# Fitting an antibody Fv to a Streptomyces chitin-binding domain

A tryptophan, followed directly by a second one, stood out in the loops of this site. The target was a chitin-binding type-3 domain-containing protein from an unclassified Streptomyces. All structures here were computed, and every statement about binding came from a predicted score for the interface, not from an experiment.

Target: MAQSDWDFAKYSVKFAGVTPPTGTPTPTPTPTPTSCKPAWNSSTAYTGGTEVSYEQHNWKAKWWTQNEVPGASTWGPWQDEGAC

Starting Fv: VH: DVQLQESGPSLVKPSQTLSLTCSVTGDSVTRGPSSWIRKFPGNRLEYMGYVNSQGIPFYNPSLKSRISITRDTSKNQYYLDLNSVTTEDTATYYCANIMAEYWGQGTLVTVSA VL: DIVLTQSPATLSVTPGNSVSLSCRASQSIGDNLHWYQQKSHESPRLLIKAASERASGIPSRFSGSGSGTDFTLSINSVETEDFGMYFCQQFSFPFFTFGGGTKLEIK

A model of the two together, with the target as the first chain:
Amino acid sequence: MAQSDWDFAKYSVKFAGVTPPTGTPTPTPTPTPTSCKPAWNSSTAYTGGTEVSYEQHNWKAKWWTQNEVPGASTWGPWQDEGAC
Amino acid sequence: DVQLQESGPSLVKPSQTLSLTCSVTGDSVTRGPSSWIRKFPGNRLEYMGYVNSQGIPFYNPSLKSRISITRDTSKNQYYLDLNSVTTEDTATYYCANIMAEYWGQGTLVTVSA
Amino acid sequence: DIVLTQSPATLSVTPGNSVSLSCRASQSIGDNLHWYQQKSHESPRLLIKAASERASGIPSRFSGSGSGTDFTLSINSVETEDFGMYFCQQFSFPFFTFGGGTKLEIK
């Protein structure tokens, strides 16, 4: 079996909150900021898929995490879901 | 391209400590959390543990206090120490990123008298 | 802890036929499940991310489905290079456990 075939760049880009509109050459990928999820808490353990807010963005856990600040690491557990 | 490569002994005696090194190379920014996974004879995989993005280790309870995972970010290396090994620790050991999306080649470690 | 039960343990198939492999979680993990293939003498290879998203470079004959506790890996028209071990892994809860695997072998 070949070593890992994982295309990490593709996976990471898929969680970006950018959605280019058709017909307009300057897409504005800002999600509708209608509500922020419950605030991130450093002592709370989060299951994968849980959404929180931190510094006016929503973040989704890519895997179980505790005490990892959203956005502190590009390779961390939190995927930026856009402004809220 | 990111490469992970395990190094260390292929034979360890019972009661000794198994020590392995994972070396990370490449131009990518995959210096994040690292994990260790092992595959036993019979094709069973066990996620041994990982060190998160803040350097905090999380260990599989099945390994209890026998396991230690540490890192040296200046060398792009991560380490596994497994204490007090028995023949049941014979396995192929892999380093991988935390979600096991990239895997090293694996190194067979045999625990035998 | 989360137990992933894969069935069947061994699946014998003639190339060209289609198969489905099952992974069942002991409690809901949403869609937080990866599928891997491991051929003899190779490292595991990621096939399906997050229950249903094909990883880069994976042929379209592989597809994943399911959520919650019941997950399926489907292989349409099995090819000879597809024989080997298949594992599921969850990442909703700590220690990111693996299933026991399904061996896909030639009939």

Numbering runs sequentially along each chain, without an antibody scheme. Binder residues carry a VH or VL label, and unlabelled residues belong to the target.

At the start, VH I98, VH M99, VL F91 and VL F96 surrounded W63, while VH F58 and VL P94 lay against W64. CDR-L1 and CDR-L3 met T47 and G48, and VH N52 touched E68.

## The tryptophans and CDR-L3

Round 1, VH P33F+I98V with VL F91L+S92A, was predicted to improve binding greatly. VH V98 kept W63 and reached W75. VL L91 and VL A92 preserved the backbone hydrogen bonds to W64 and G48, which need no particular side chain. As the pose shifted, VH T30, R31 and S53 engaged T74 and W75, although VH F33 found no stable partner. Recruiting this loop probably helped, and all four mutations went into the current lead.

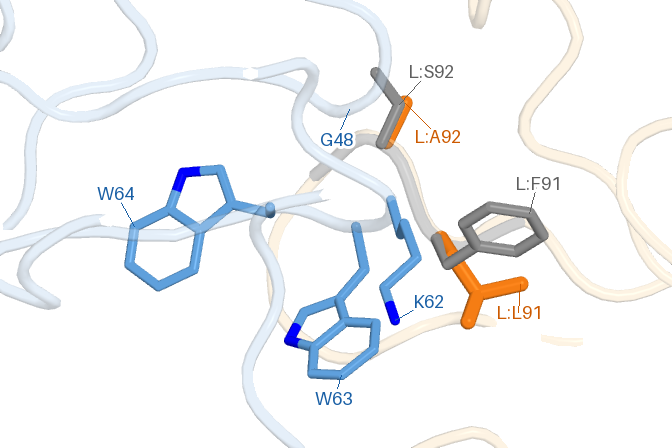
VL F91L+S92A near target G48, W63 and W64, with old side chains gray, new ones orange and target residues blue. Dashes in these pictures mark polar contacts in a single prediction; the text counts only contacts that most of the models share.

Round 2, VH S34L with VL F93Y, left computed binding about level. VL Y93 rested on T47 as phenylalanine had, and VH position 34 stayed off the target. New VH F33 packing around W75 may have offset lost hydrogen bonds to T74 and W75. The current lead stood.

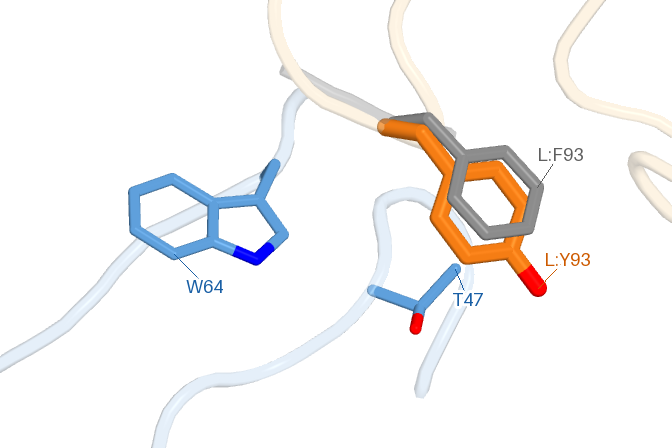
VL F93Y beside target T47 and W64.

## CDR-H2 and the surface around E68

In round 3, VH G32F+S53Y with VL N32G+F96L scored below the current lead. The new aromatics reached W75 and the stretch from E68 to S73, but the hydrogen bonds from VH S53 to E68 disappeared. VL G32 let go of G48, and VL L96 only grazed W63. The added bulk apparently could not repay those losses.

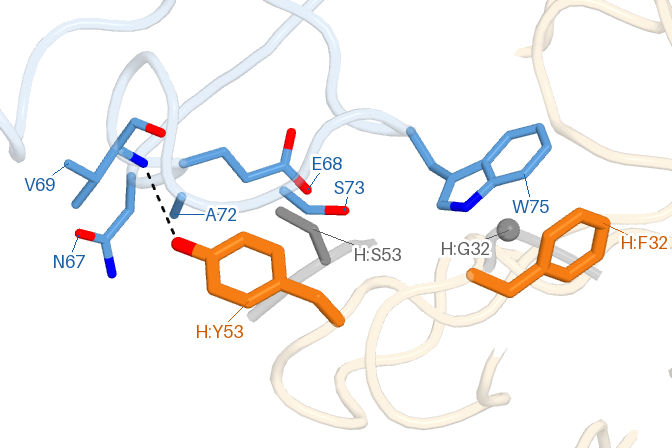
VH S53Y+G32F with target E68, A72, S73 and W75.

Computed binding went down in round 4 with VH N52G+I56L and VL D31Y+F96M. Lacking a side chain, VH G52 hardly reached E68, a plausible cost. VL M96 still met W63, while VH L56 and VL Y31 added nothing firm.

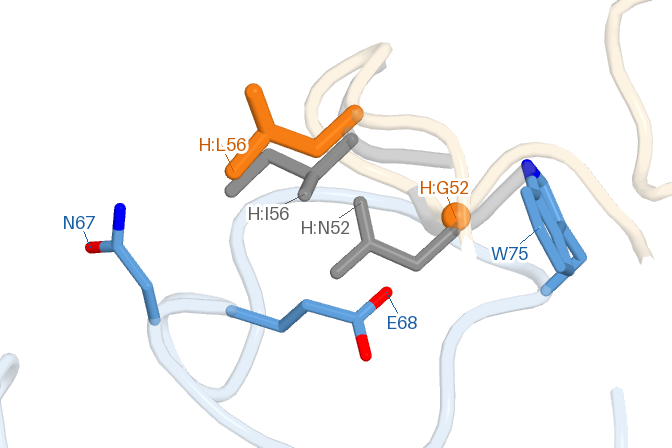
VH N52G+I56L near target N67, E68 and W75.

Round 5, VH Y50S+N52A, was predicted to impair binding severely. VH Y50 had only brushed W64, but with both side chains shortened, packing on E68 faded and the shifted pose lost contacts with W75. These residues may have helped position their neighbours.

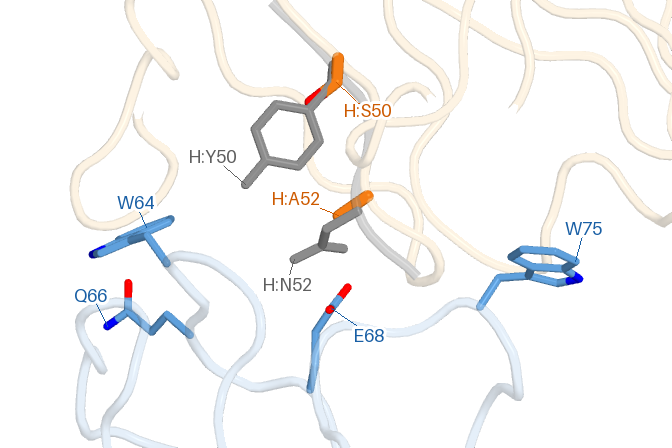
VH N52A+Y50S with target W64, Q66 and E68.

VH V51L+S53P with VL P94T+F95I scored below the current lead in round 6. Proline has neither a hydroxyl nor a backbone NH, and VH P53 replaced the hydrogen bonds to E68 with packing on S73 and W75. VL T94 kept W64. A new salt bridge from VL D31 to K60 did not rescue the variant.

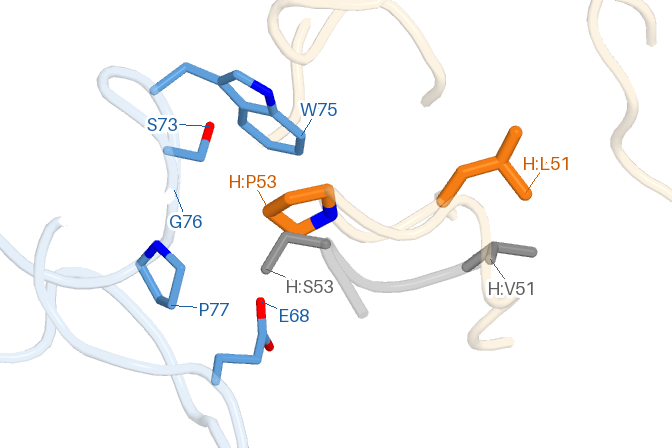
VH S53P+V51L near target E68, S73 and W75.

Round 7 combined VH G32A+Y50K with VL S28A+F95S, and computed binding fell. VH K50 merely skimmed W63, W64 and E68, forming no salt bridge, and the other mutated residues had no lasting contact. The loss may have been indirect, since the pose moved and VH T30, S53 and V98 released W75.

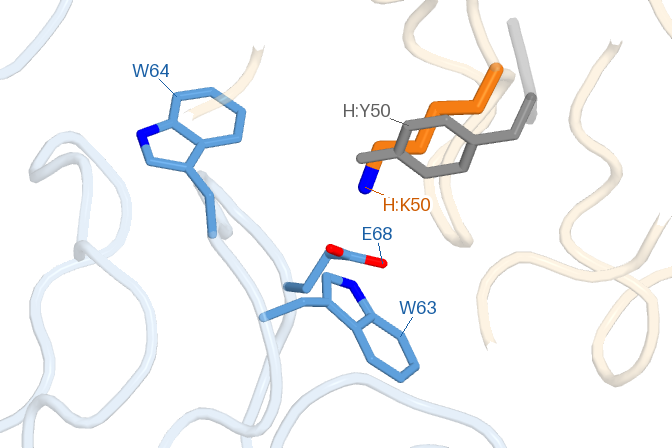
VH Y50K facing target W63, W64 and E68.

Round 8, VH S53T+M99E, was predicted to improve binding. Threonine retained a hydroxyl and the hydrogen bonds to E68, while VH E99 lay against W63 as methionine had. In the adjusted pose, VH V2 and D27 took up W75 from other residues, and the VH R31 backbone bonded to S73. That arrangement may explain the gain, though neither mutation was tested alone. The pair entered the current lead.

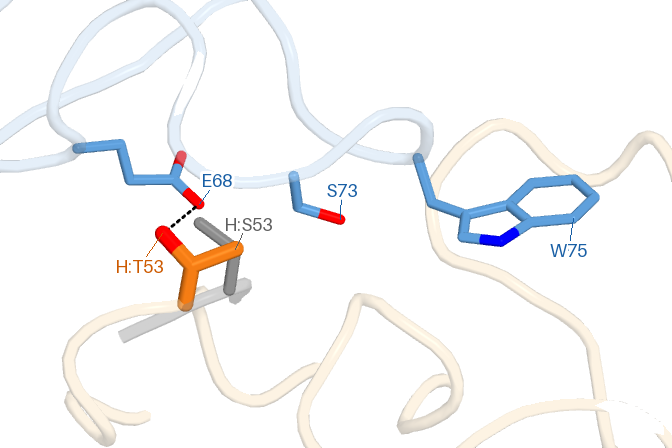
VH S53T beside target E68, S73 and W75.

## CDR-H3 and the rim of W64

With VH F58Q+E99W+Y102V and VL N32Y in round 9, computed binding dropped sharply. VH W99 spanned W63 and W75, VH Q58 stayed on W64, and VL Y32 extended to G49 and K62. However, VH V102 lost the tyrosine's contact with W75, as VH V2 and D27 also came away. Disturbing that cluster probably outweighed the new packing.

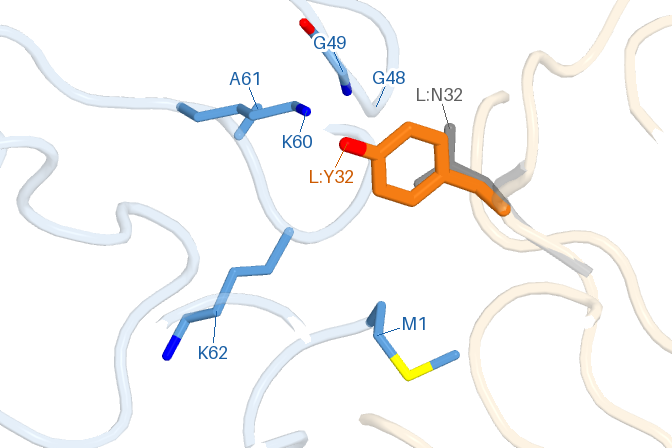
VL N32Y near target G48, G49 and K62.

Round 10, VH F33W+N52P+F58M+E99A, scored below the current lead. Each replacement kept its packing partner, but VH P52 could not supply asparagine's hydrogen bond to the Q66 backbone. VH Q54 bonded there instead, while VH V2 left W75 and VL F96 left W64. No single cause stood out.

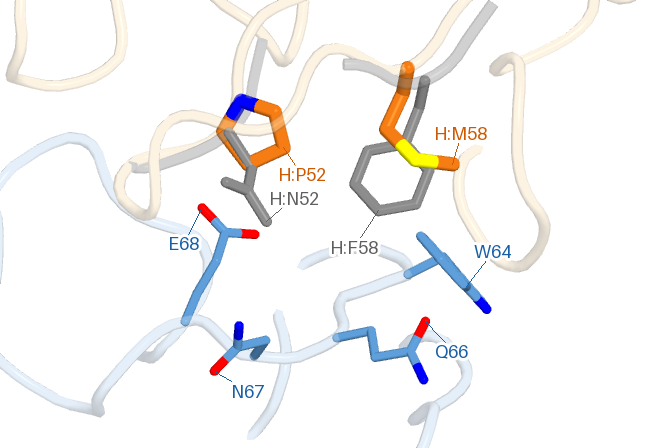
VH N52P+F58M with target W64, Q66 and E68.

A large fall in computed binding followed VH T53S+Q54D+I56T+E99M in round 11. This undid round 8 and shortened both side chains lying on N67, which largely lost touch with it. VH S53 also failed to regain its earlier bonds to E68. The acidic VH D54 may have been unwelcome so near that glutamate.

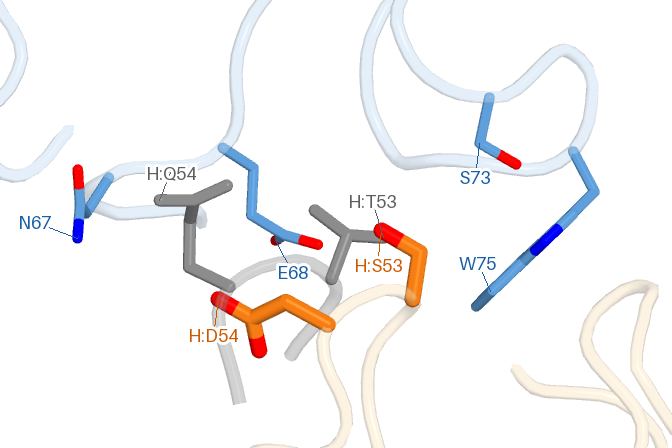
VH T53S+Q54D near target N67 and E68.

Round 12, VH F58V+E99D, made little difference to predicted binding, and the current lead stayed. The smaller side chains still reached W64 and W63, suggesting some tolerance at both positions. VH V2 and D27 left W75, but VH T30 bonded to it and VH T53 gained packing, perhaps compensating.

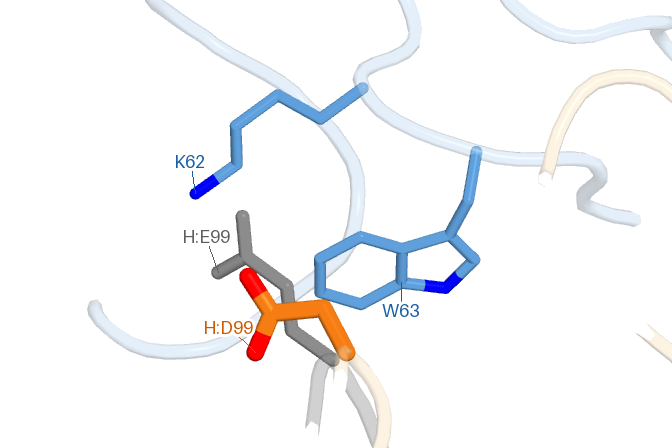
VH E99D beside target K62 and W63.

## The loop from Q66 to W75

In round 13, VH N52D+T53K+Y102H with VL A92L scored far below the current lead. No reliable pose emerged, so the new contacts could not be read. The original residues had held Q66, E68, W75 and G48, putting much of the interface at risk at once.

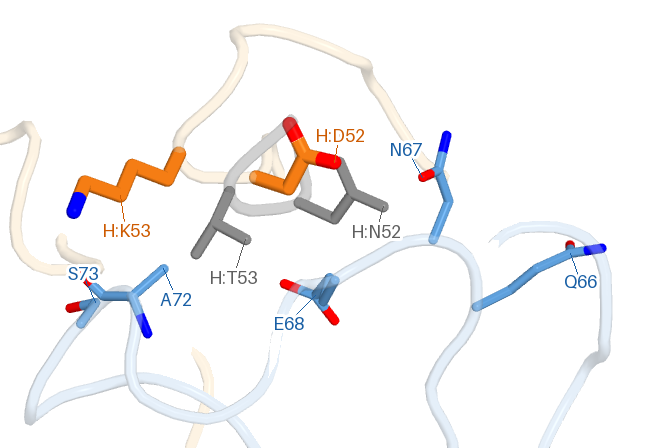
VH N52D+T53K laid onto the earlier pose, near target Q66, N67 and E68.

Round 14, VH T53Y+I56Q+E101I with VL L91F, was predicted to impair binding heavily. As in round 3, VH Y53 packed broadly and bonded to the V69 backbone but gave up the hydrogen bonds to E68, suggesting that a small hydroxyl side chain fitted better. VH Q56 drifted from N67, and VH V2 and D27 from W75. VL F91 made the same contacts as leucine.

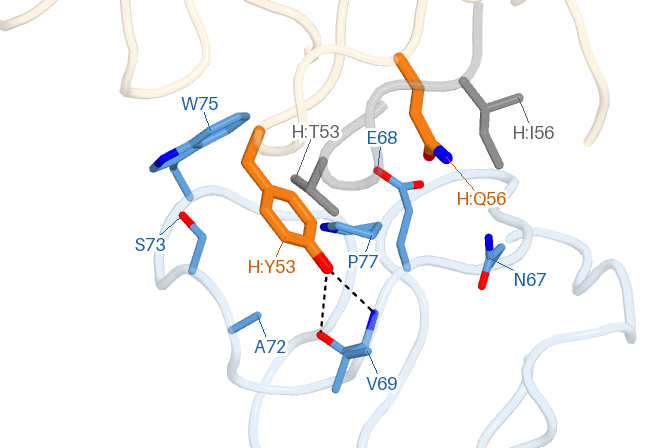
VH T53Y+I56Q with target N67, E68, V69 and W75.

VH F33Y with VL F93Y sent computed binding steeply down in round 15. VL Y93 remained on T47, whereas VH Y33 abandoned W75 to hydrogen-bond with W63 and E68. Since VL F93Y had been part of a neutral round, VH F33Y was the likelier cause. Its hydroxyl may have drawn the ring away from more useful packing.

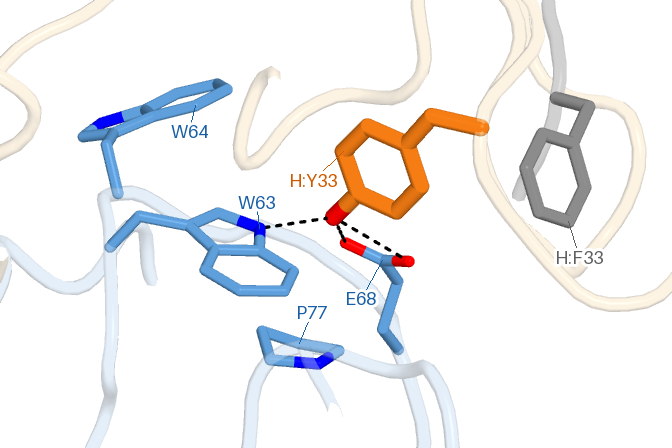
VH F33Y near target W63, W64 and E68.

Round 16, VH Q54R+F58Y with VL N32V+F93Y, scored above the current lead. VH R54 added a hydrogen bond to N67 and VH Y58 one to Q66, each keeping its previous packing. VL V32 lost a hydrogen bond but stayed against G48, and VL Y93 stayed on T47. The added polar contacts plausibly drove the gain, and all four mutations were kept.

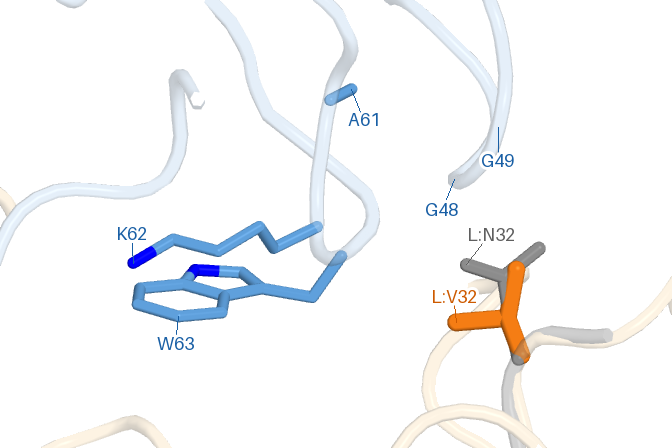
VL N32V beside target G48, G49 and K62.

## The whole interface

The best design combined rounds 1, 8 and 16. It had a confidently modelled interface, and its predicted binding was far above that of the starting Fv.

Final Fv: VH: DVQLQESGPSLVKPSQTLSLTCSVTGDSVTRGFSSWIRKFPGNRLEYMGYVNTRGIPYYNPSLKSRISITRDTSKNQYYLDLNSVTTEDTATYYCANVEAEYWGQGTLVTVSA VL: DIVLTQSPATLSVTPGNSVSLSCRASQSIGDVLHWYQQKSHESPRLLIKAASERASGIPSRFSGSGSGTDFTLSINSVETEDFGMYFCQQLAYPFFTFGGGTKLEIK

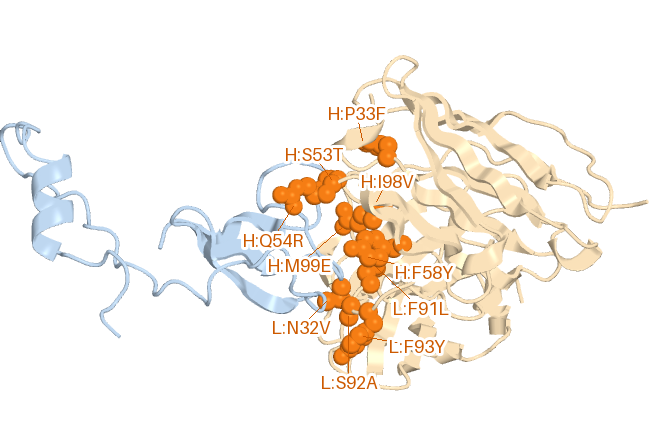
The final complex, with the target pale blue, the binder pale orange and side chains that differ from the start as orange spheres.

Because mutations always came in groups, preferences at single positions remained inferences. The predictions favored hydrophobic packing around W63 and W64, from VH V98 and Y58 and VL L91, P94 and F96, with some freedom at VH 58 and 99. They favored enclosing W75 with VH V2, F33 and Y102, while VH D27 and R31 supplied hydrogen bonds to that loop. At T47 and G48, an aromatic at VL 93 and the backbone of a small VL 92 served well.

The stretch from Q66 to E68 suited polar partners: asparagine at VH 52, a small hydroxyl side chain such as threonine at VH 53, arginine at VH 54 and tyrosine at VH 58, with VH I56 resting on N67. The predictions argued against replacing VH Y50, N52 or Y102, putting bulky residues or proline at VH 53, and adding a hydroxyl to VH F33. They favored new hydrogen bonds where the existing packing survived.